# Nanobody edits against a YwqK family antitoxin

The target is a YwqK family antitoxin from a Flavobacteriaceae toxin-antitoxin system, possibly a single domain of that protein.

Target sequence: YFNGLEEGTTKKWYANKQLAEKRLYVDGKKEGIHKGWWENGNKKFEFAVSNDEYTNEFKEWNSNGLLVKHFHYKNGQENGSQKLFYENGKVKANYVIINGKRYGLLGTKNCKNVSDSIFNSK

Starting nanobody: QVQLQESGGGLVQPGGSLRLSCIASGRTSEILFMGWFRQVPGKERTFVSGIFSEGGGTYYVNSVKGRFTISRDRAKNTVYLQMNSLKPEDTAVYYCAALLNNSSDFYWGQGTQVTVSS

In silico complex, binder last:
Amino acid sequence: YFNGLEEGTTKKWYANKQLAEKRLYVDGKKEGIHKGWWENGNKKFEFAVSNDEYTNEFKEWNSNGLLVKHFHYKNGQENGSQKLFYENGKVKANYVIINGKRYGLLGTKNCKNVSDSIFNSK
Amino acid sequence: QVQLQESGGGLVQPGGSLRLSCIASGRTSEILFMGWFRQVPGKERTFVSGIFSEGGGTYYVNSVKGRFTISRDRAKNTVYLQMNSLKPEDTAVYYCAALLNNSSDFYWGQGTQVTVSS
């Protein structure tokens, strides 16, 4: 804590003492690589942040260890390769973002609705 | 890691045609998406057309739909842009671009000049 702002690495644990989250703050803003785990120790999320904005890779896994989201960001906005997977590992969405526009196979035109409703846990 | 070499630019009259080619080398099996961007001096590089390596289809900016056709030869790691009914506003440097799977940054070619002038 510096000047009343969050500063440095913060950690949270489950009741079973498994590490649940590890986050970094600089001047009260999210910075660096943020990580989370399920209660069983499997990865839950891993993403890069700079000045409270998503940047570079954003990954999420289900509790069985399967990747379900692999997004990329630039200056807080989706940019480049964006993938979603069903719980069985099959591709749900595979698209690219170029200058704020979406291109690619999503199965449907409503891919962003599915993405927002299913993975809005952060 | 991916190298892109463009060819096929030149000078044409309005209503004419050109075919651009882009040969990819290096990590070509990892390419998710290839396409073309264009740049007019003093302005930002803008998307023109693109094609997915697998199953994702082809895409065009509205101003070129019906005039430009993107295609590929997978065996040669080559992407083509057939440009028909060219207009003076199509004058630009055209850049080939490739996006690798699970990446956010494009690889770029050197650019090829297309000039449409009477």

The starting site spans the target's strands, with polar His70, His72, Ser81 and Lys83 beside the more hydrophobic Val96, Ile98 and Tyr103. All structures and binding outcomes here are model predictions, not assay measurements. Each candidate edits the parent, the best nanobody so far, and numbering is sequential along each chain rather than by an antibody scheme.

## The CDR loops on the strand face

The first candidate changes CDR3 asparagine 102 and serine 103 to tyrosine, and predicted binding is reduced. In the parent, Asn102 hydrogen-bonds to target His72, Ser81 and Lys83, while Ser103 pairs its backbone with Ser81. The variant cannot be placed reliably, perhaps because the rings crowd this polar turn.

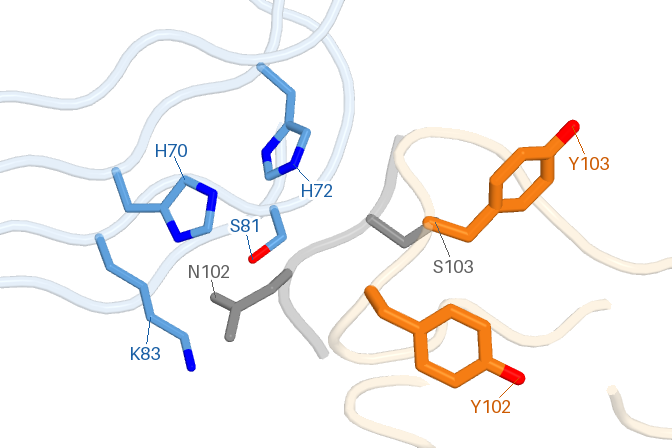
Asparagine 102 and serine 103 to tyrosine, overlaid on the parent's pose near target His70, His72, Ser81 and Lys83, with old side chains gray, new ones orange and target residues blue. Here and below, any dashes link polar atoms that lie close in one sampled model; the text counts only contacts that most of the models share.

Combining leucine 32 to histidine, phenylalanine 33 to tryptophan and asparagine 101 to glycine is computed to be strongly unfavorable. The edits alter CDR1's hydrophobic cover over target Val96 and remove the CDR3 side chain bonded to target Lys83. No dependable pose remains to apportion the loss.

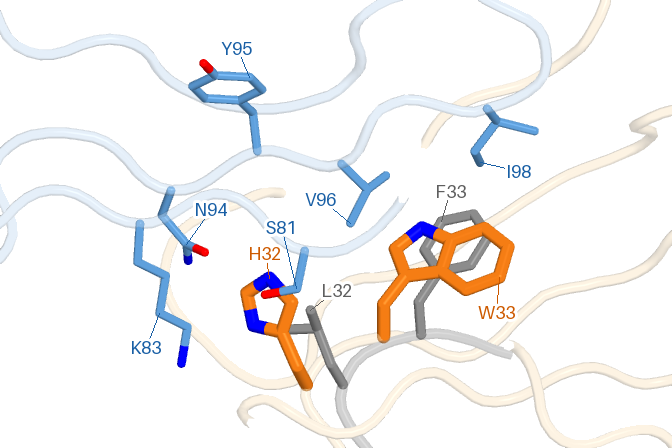
Leucine 32 to histidine and phenylalanine 33 to tryptophan, near target Ser81, Val96 and Ile98.

A candidate with glycine 55 to glutamate, tyrosine 59 to tryptophan and asparagine 101 to tyrosine is far inferior by the score. The parent's Tyr59, in CDR2, lies against target Tyr103 and hydrogen-bonds to the Gly104 backbone. Tryptophan may not reproduce that fit, though the variant's placement is uncertain.

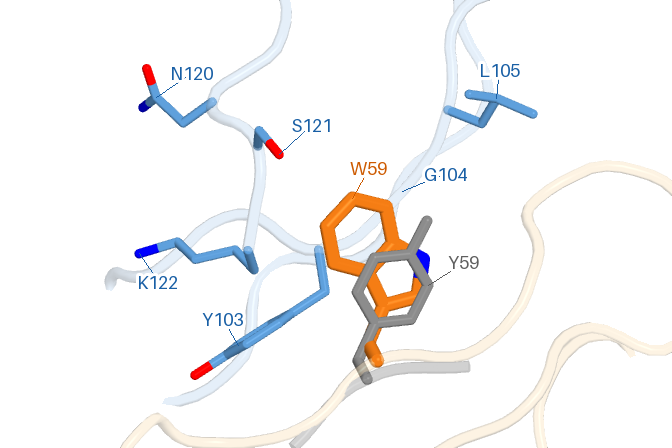
Tyrosine 59 to tryptophan, near target Tyr103, Gly104 and Leu105.

Within CDR3, leucine 99 to tyrosine, asparagine 101 to lysine and serine 103 to glycine are predicted to impair binding severely. No clear binding mode emerges. Tyrosine may be too large for Leu99's place against target Gly80 and Val96, and lysine brings a like charge toward target Lys83.

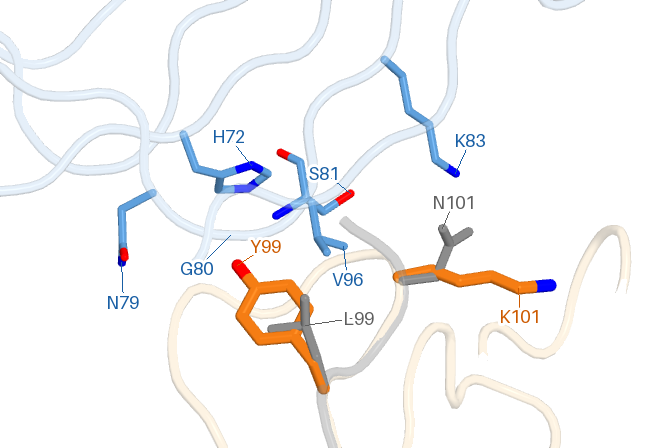
Leucine 99 to tyrosine and asparagine 101 to lysine, overlaid on the parent's pose near target Gly80, Lys83 and Val96.

Pairing glycine 56 to aspartate with asparagine 101 to tyrosine is expected to hurt greatly. Gly56 only grazes target Gly104 and Leu105, whereas Asn101 bonds to target Lys83. Losing that amide is a plausible cause, but the pose is unresolved.

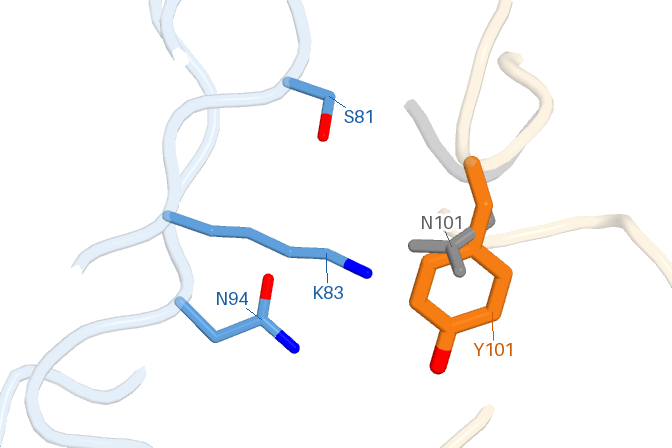
Asparagine 101 to tyrosine, overlaid on the parent's pose near target Ser81, Lys83 and Asn94.

With phenylalanine 52 to tyrosine, leucine 99 to proline and leucine 100 to glycine, predicted binding is reduced. Phe52 and Leu99 both rest on target Val96 in the parent, while Leu100 has no lasting contact. The variant docks ambiguously, and adjacent proline and glycine could reshape CDR3.

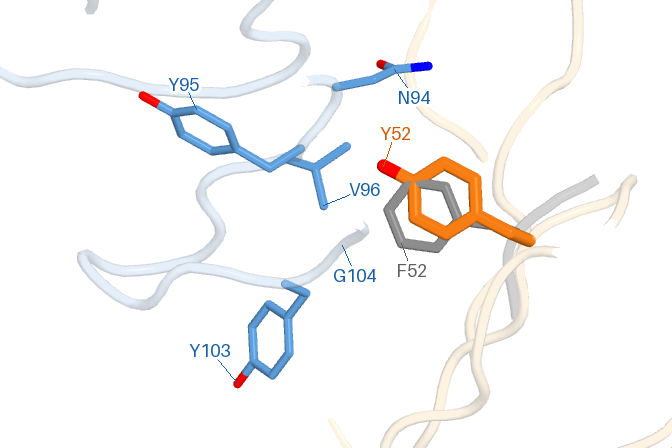
Phenylalanine 52 to tyrosine, overlaid on the parent's pose near target Val96, Tyr103 and Gly104.

Glycine 55 to leucine, leucine 99 to tyrosine and asparagine 102 to glutamine are together computed to be very unfavorable. Again no pose is trustworthy. Glutamine keeps the amide, but its extra length may misalign the bond to target Lys83, and the ring at 99 may crowd target Gly80.

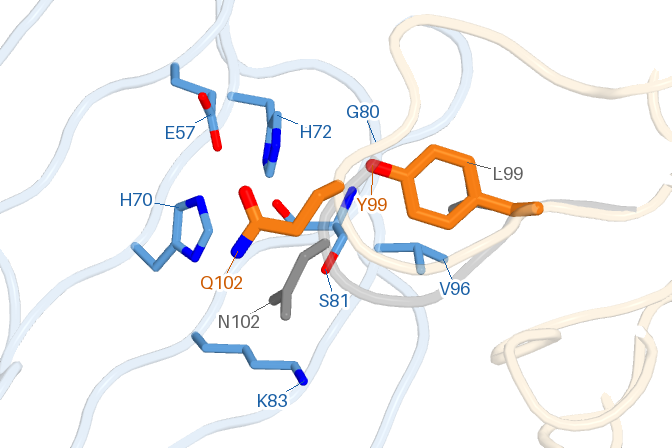
Leucine 99 to tyrosine and asparagine 102 to glutamine, overlaid on the parent's pose near target His70, Gly80, Lys83 and Val96.

The candidate carrying leucine 32 to phenylalanine, glycine 56 to threonine and serine 103 to aspartate is inferior by the score. Phe32 leaves target Val96 for Lys83 and Asn94, and Thr56 makes no stable contact. Asp103 loses the backbone pairing with target Ser81, and Asn102 its bonds to Ser81 and Lys83, suggesting that CDR3 has loosened.

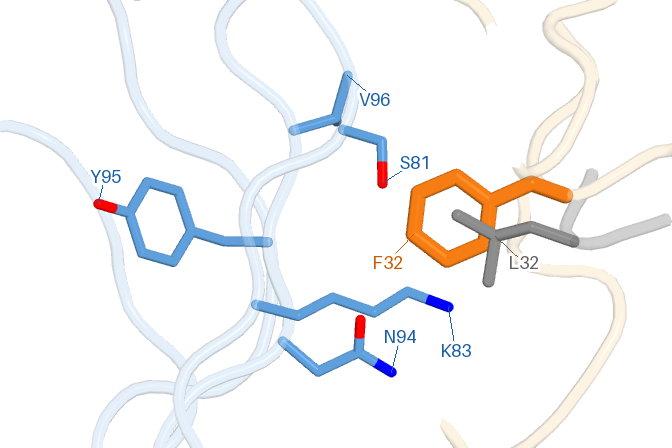
Leucine 32 to phenylalanine, near target Ser81, Lys83, Asn94 and Val96.

Phenylalanine 52 to methionine, glycine 56 to aspartate and asparagine 101 to tyrosine are predicted to impair binding sharply. Methionine replaces a ring lying over target Val96, Tyr103 and Gly104, and the complex cannot be modelled with confidence. The other two edits already score poorly without it, so methionine need not be responsible.

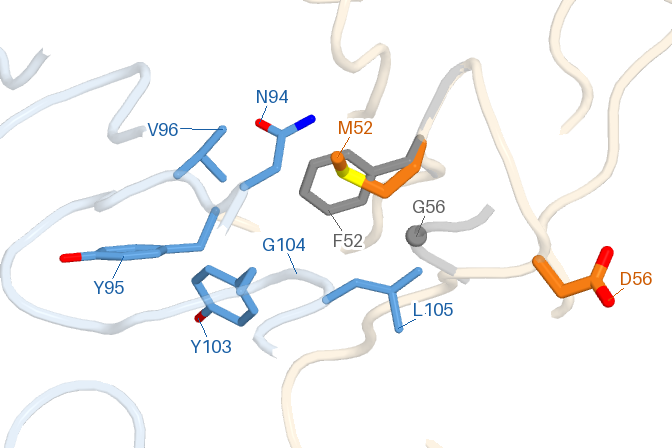
Phenylalanine 52 to methionine and glycine 56 to aspartate, overlaid on the parent's pose near target Val96, Gly104 and Leu105.

## CDR2 and CDR3 across the site

With glycine 55 to glutamate and serine 104 to glutamine, predicted binding is improved. Ser104 lies against target His72 and bonds to Asn79 through its backbone. The longer Gln104 keeps the His72 contact and hydrogen-bonds to target Asn56, Asn79 and the Tyr73 backbone, although binder Asn102 loses its Lys83 bond. Glu55 has no consistent partner, so the amide's reach is the likelier, though unisolated, explanation. Both edits enter the parent.

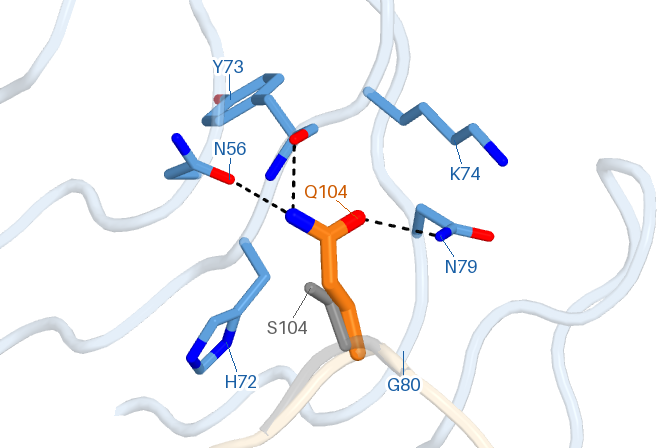
Serine 104 to glutamine, near target Asn56, His72, Tyr73 and Asn79.

Tyrosine 59 to serine with leucine 99 to valine is expected to hurt substantially. Val99 still meets target Gly80 and Val96 and adds Ile98, but Ser59 abandons target Tyr103 and Gly104 for Phe119. The pose shifts, framework Phe47 leaves target Ile98, and Gln104 loses its bond to the target Tyr73 backbone. The larger side chains probably help seat the nanobody.

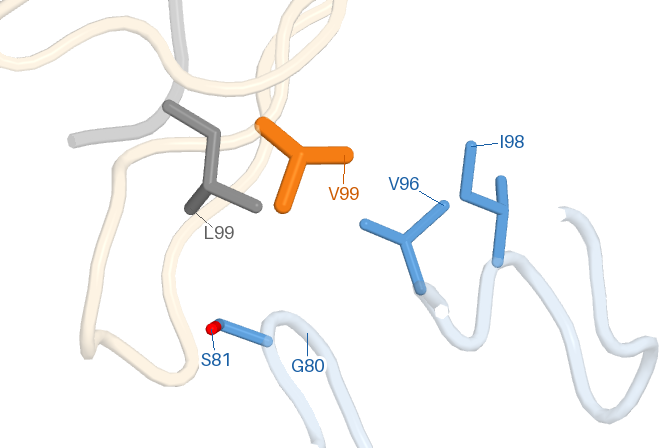
Leucine 99 to valine, near target Gly80, Val96 and Ile98.

Threonine 58 to serine, leucine 100 to tyrosine and asparagine 101 to glutamine give a candidate superior by the score. Gln101 preserves the bond to target Lys83, consistent with an amide suiting that amine. Ser58 and Tyr100 gain faint contacts with target Lys122 and Ser81, respectively, and binder Leu32 settles against target Val96. These modest differences do not clearly explain the gain. All three edits carry forward.

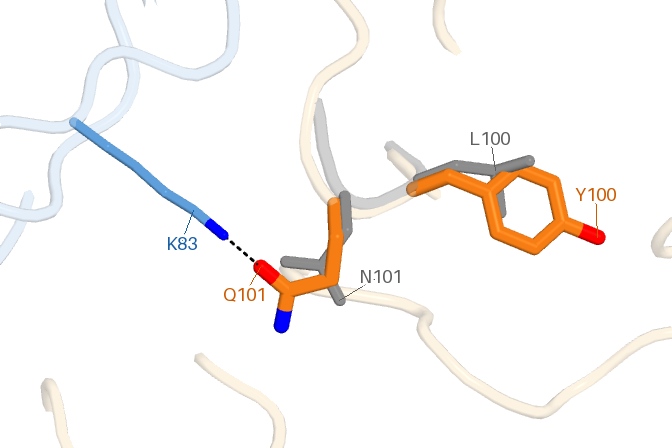
Asparagine 101 to glutamine and leucine 100 to tyrosine, with target Lys83.

Predicted binding is greatly reduced by glycine 56 to methionine, tyrosine 100 to glutamate and asparagine 102 to phenylalanine. In this parent, the Asn102 side chain hydrogen-bonds to target His70 and Lys83, which phenylalanine cannot do. That is a plausible cause, but no reliable pose confirms it.

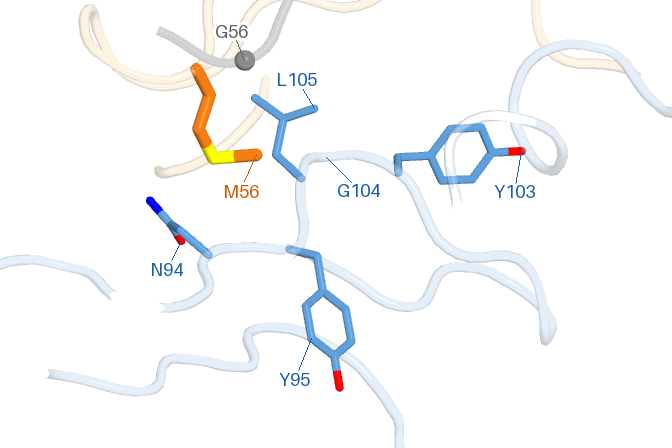
Glycine 56 to methionine, near target Tyr103, Gly104 and Leu105.

## CDR1, CDR2 and position 103

Phenylalanine 33 to leucine, phenylalanine 52 to methionine and glutamate 54 to isoleucine are jointly computed to be favorable. Leu33 only brushes target Val96 and Ile98, and Met52 keeps Val96 and Gly104 but gives up Tyr103. Ile54, replacing a glutamate with no regular partner, nestles against target Gly104, Leu105 and Val114.

The pose shifts to engage the target's C-terminal tail: framework Ala24 meets Phe119, and the backbones of binder Thr28 and Ile31 bond to Ser117. This apparently outweighs the lost contacts of binder Leu99 with target Gly80 and binder Asn102 with target His70 by hydrogen bonding. The candidate becomes the parent, with no single edit credited.

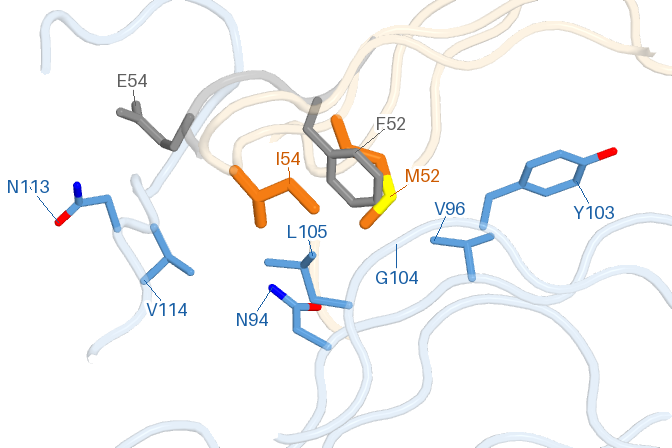
Phenylalanine 52 to methionine and glutamate 54 to isoleucine, with the old binder overlaid on the new pose near target Val96, Gly104, Leu105 and Val114.

Serine 53 to threonine, tyrosine 59 to glycine and serine 103 to aspartate are predicted to impair binding markedly. Ser53 bonds to the target Ser115 backbone and touches Ser117 and Ile118, whereas Thr53 holds none of these. Gly59 scarcely reaches target Tyr103, while Asp103 keeps the Ser81 pairing. As the pose moves, CDR1's bonds to target Ser117 vanish, so releasing the tail probably contributes.

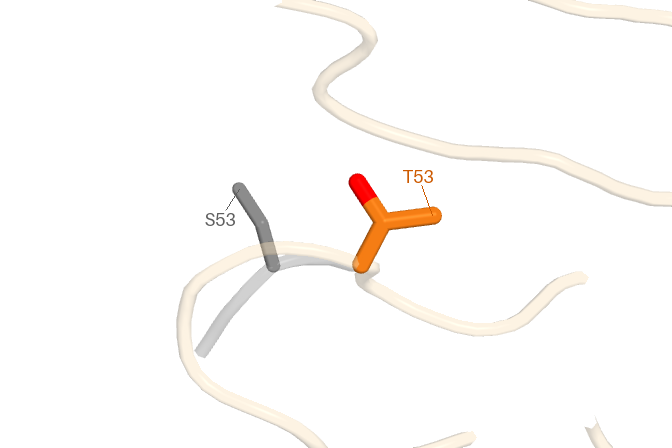
Serine 53 to threonine, with the old binder overlaid on the new pose and no target residue close enough to draw.

Serine 29 to asparagine with serine 53 to methionine is expected to hurt. Asn29 drops a marginal contact with target Asp116 and Ser117, Met53 loses the Ser115 bonds, and CDR1's backbone bonds to Ser117 and Ile118 disappear. As with threonine, a larger side chain at 53 seems to leave the tail too little room.

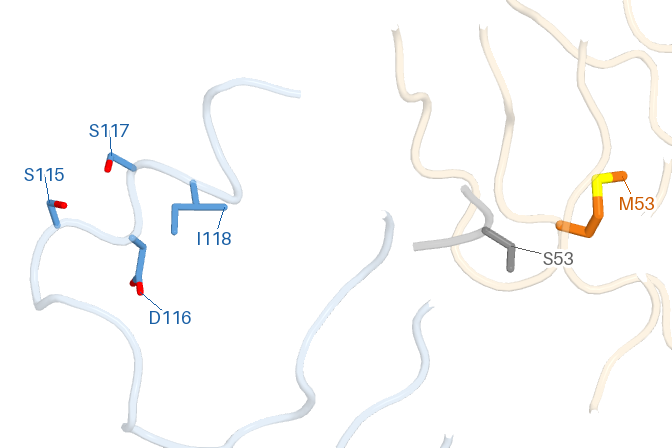
Serine 53 to methionine, near target Ser115, Ser117 and Ile118.

Leucine 32 to valine with serine 103 to threonine is far inferior by the score. The shorter Val32 only skims target Ser81 and Val96, and Thr103 loses the backbone pairing with Ser81. Binder Ile31 also releases target Ser117 and Phe119. Branching close to the backbone may distort either loop.

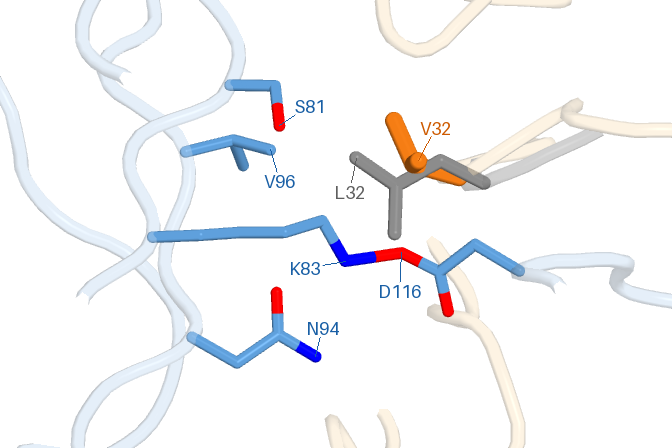
Leucine 32 to valine, near target Ser81, Lys83 and Val96.

## The interface as a whole

The best design carries Leu33, Met52, Ile54, Glu55, Ser58, Tyr100, Gln101 and Gln104. It is far superior to the start by the score, and its predicted interface is confident.

Final nanobody: QVQLQESGGGLVQPGGSLRLSCIASGRTSEILLMGWFRQVPGKERTFVSGIMSIEGGSYYVNSVKGRFTISRDRAKNTVYLQMNSLKPEDTAVYYCAALYQNSQDFYWGQGTQVTVSS

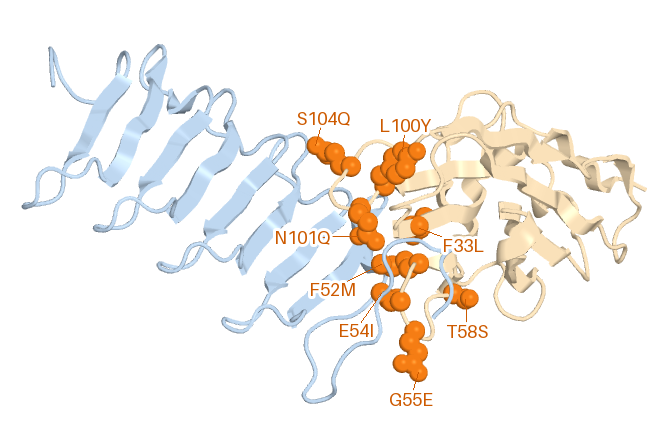
The final complex, with the target pale blue, the binder pale orange and side chains that differ from the start as orange spheres.

On the polar part of the site, the predictions favor amides in CDR3: binder Gln101 and Asn102 at target Lys83, and binder Gln104 reaching target Asn56, Tyr73 and Asn79. A small Ser103 pairs its backbone with target Ser81.

On the hydrophobic part, they favor binder Leu32, Met52 and Leu99 around target Val96, binder Phe37, Phe47 and Phe106 at target Ile98, and binder Tyr59 against target Tyr103. For the tail, they favor hydrophobic Ile54 beside target Val114, a small Ser53 at target Ser115, and CDR1 backbone bonds to target Ser117, with binder Ile31 and Met34 against target Ile118 and Phe119.

The predictions disfavor aromatic rings at binder positions 101 to 103, larger side chains at 53, and replacing Leu32, Gly56, Tyr59, Leu99, Asn102 or Ser103. Because every candidate combines edits, these preferences are inferences from groups of changes.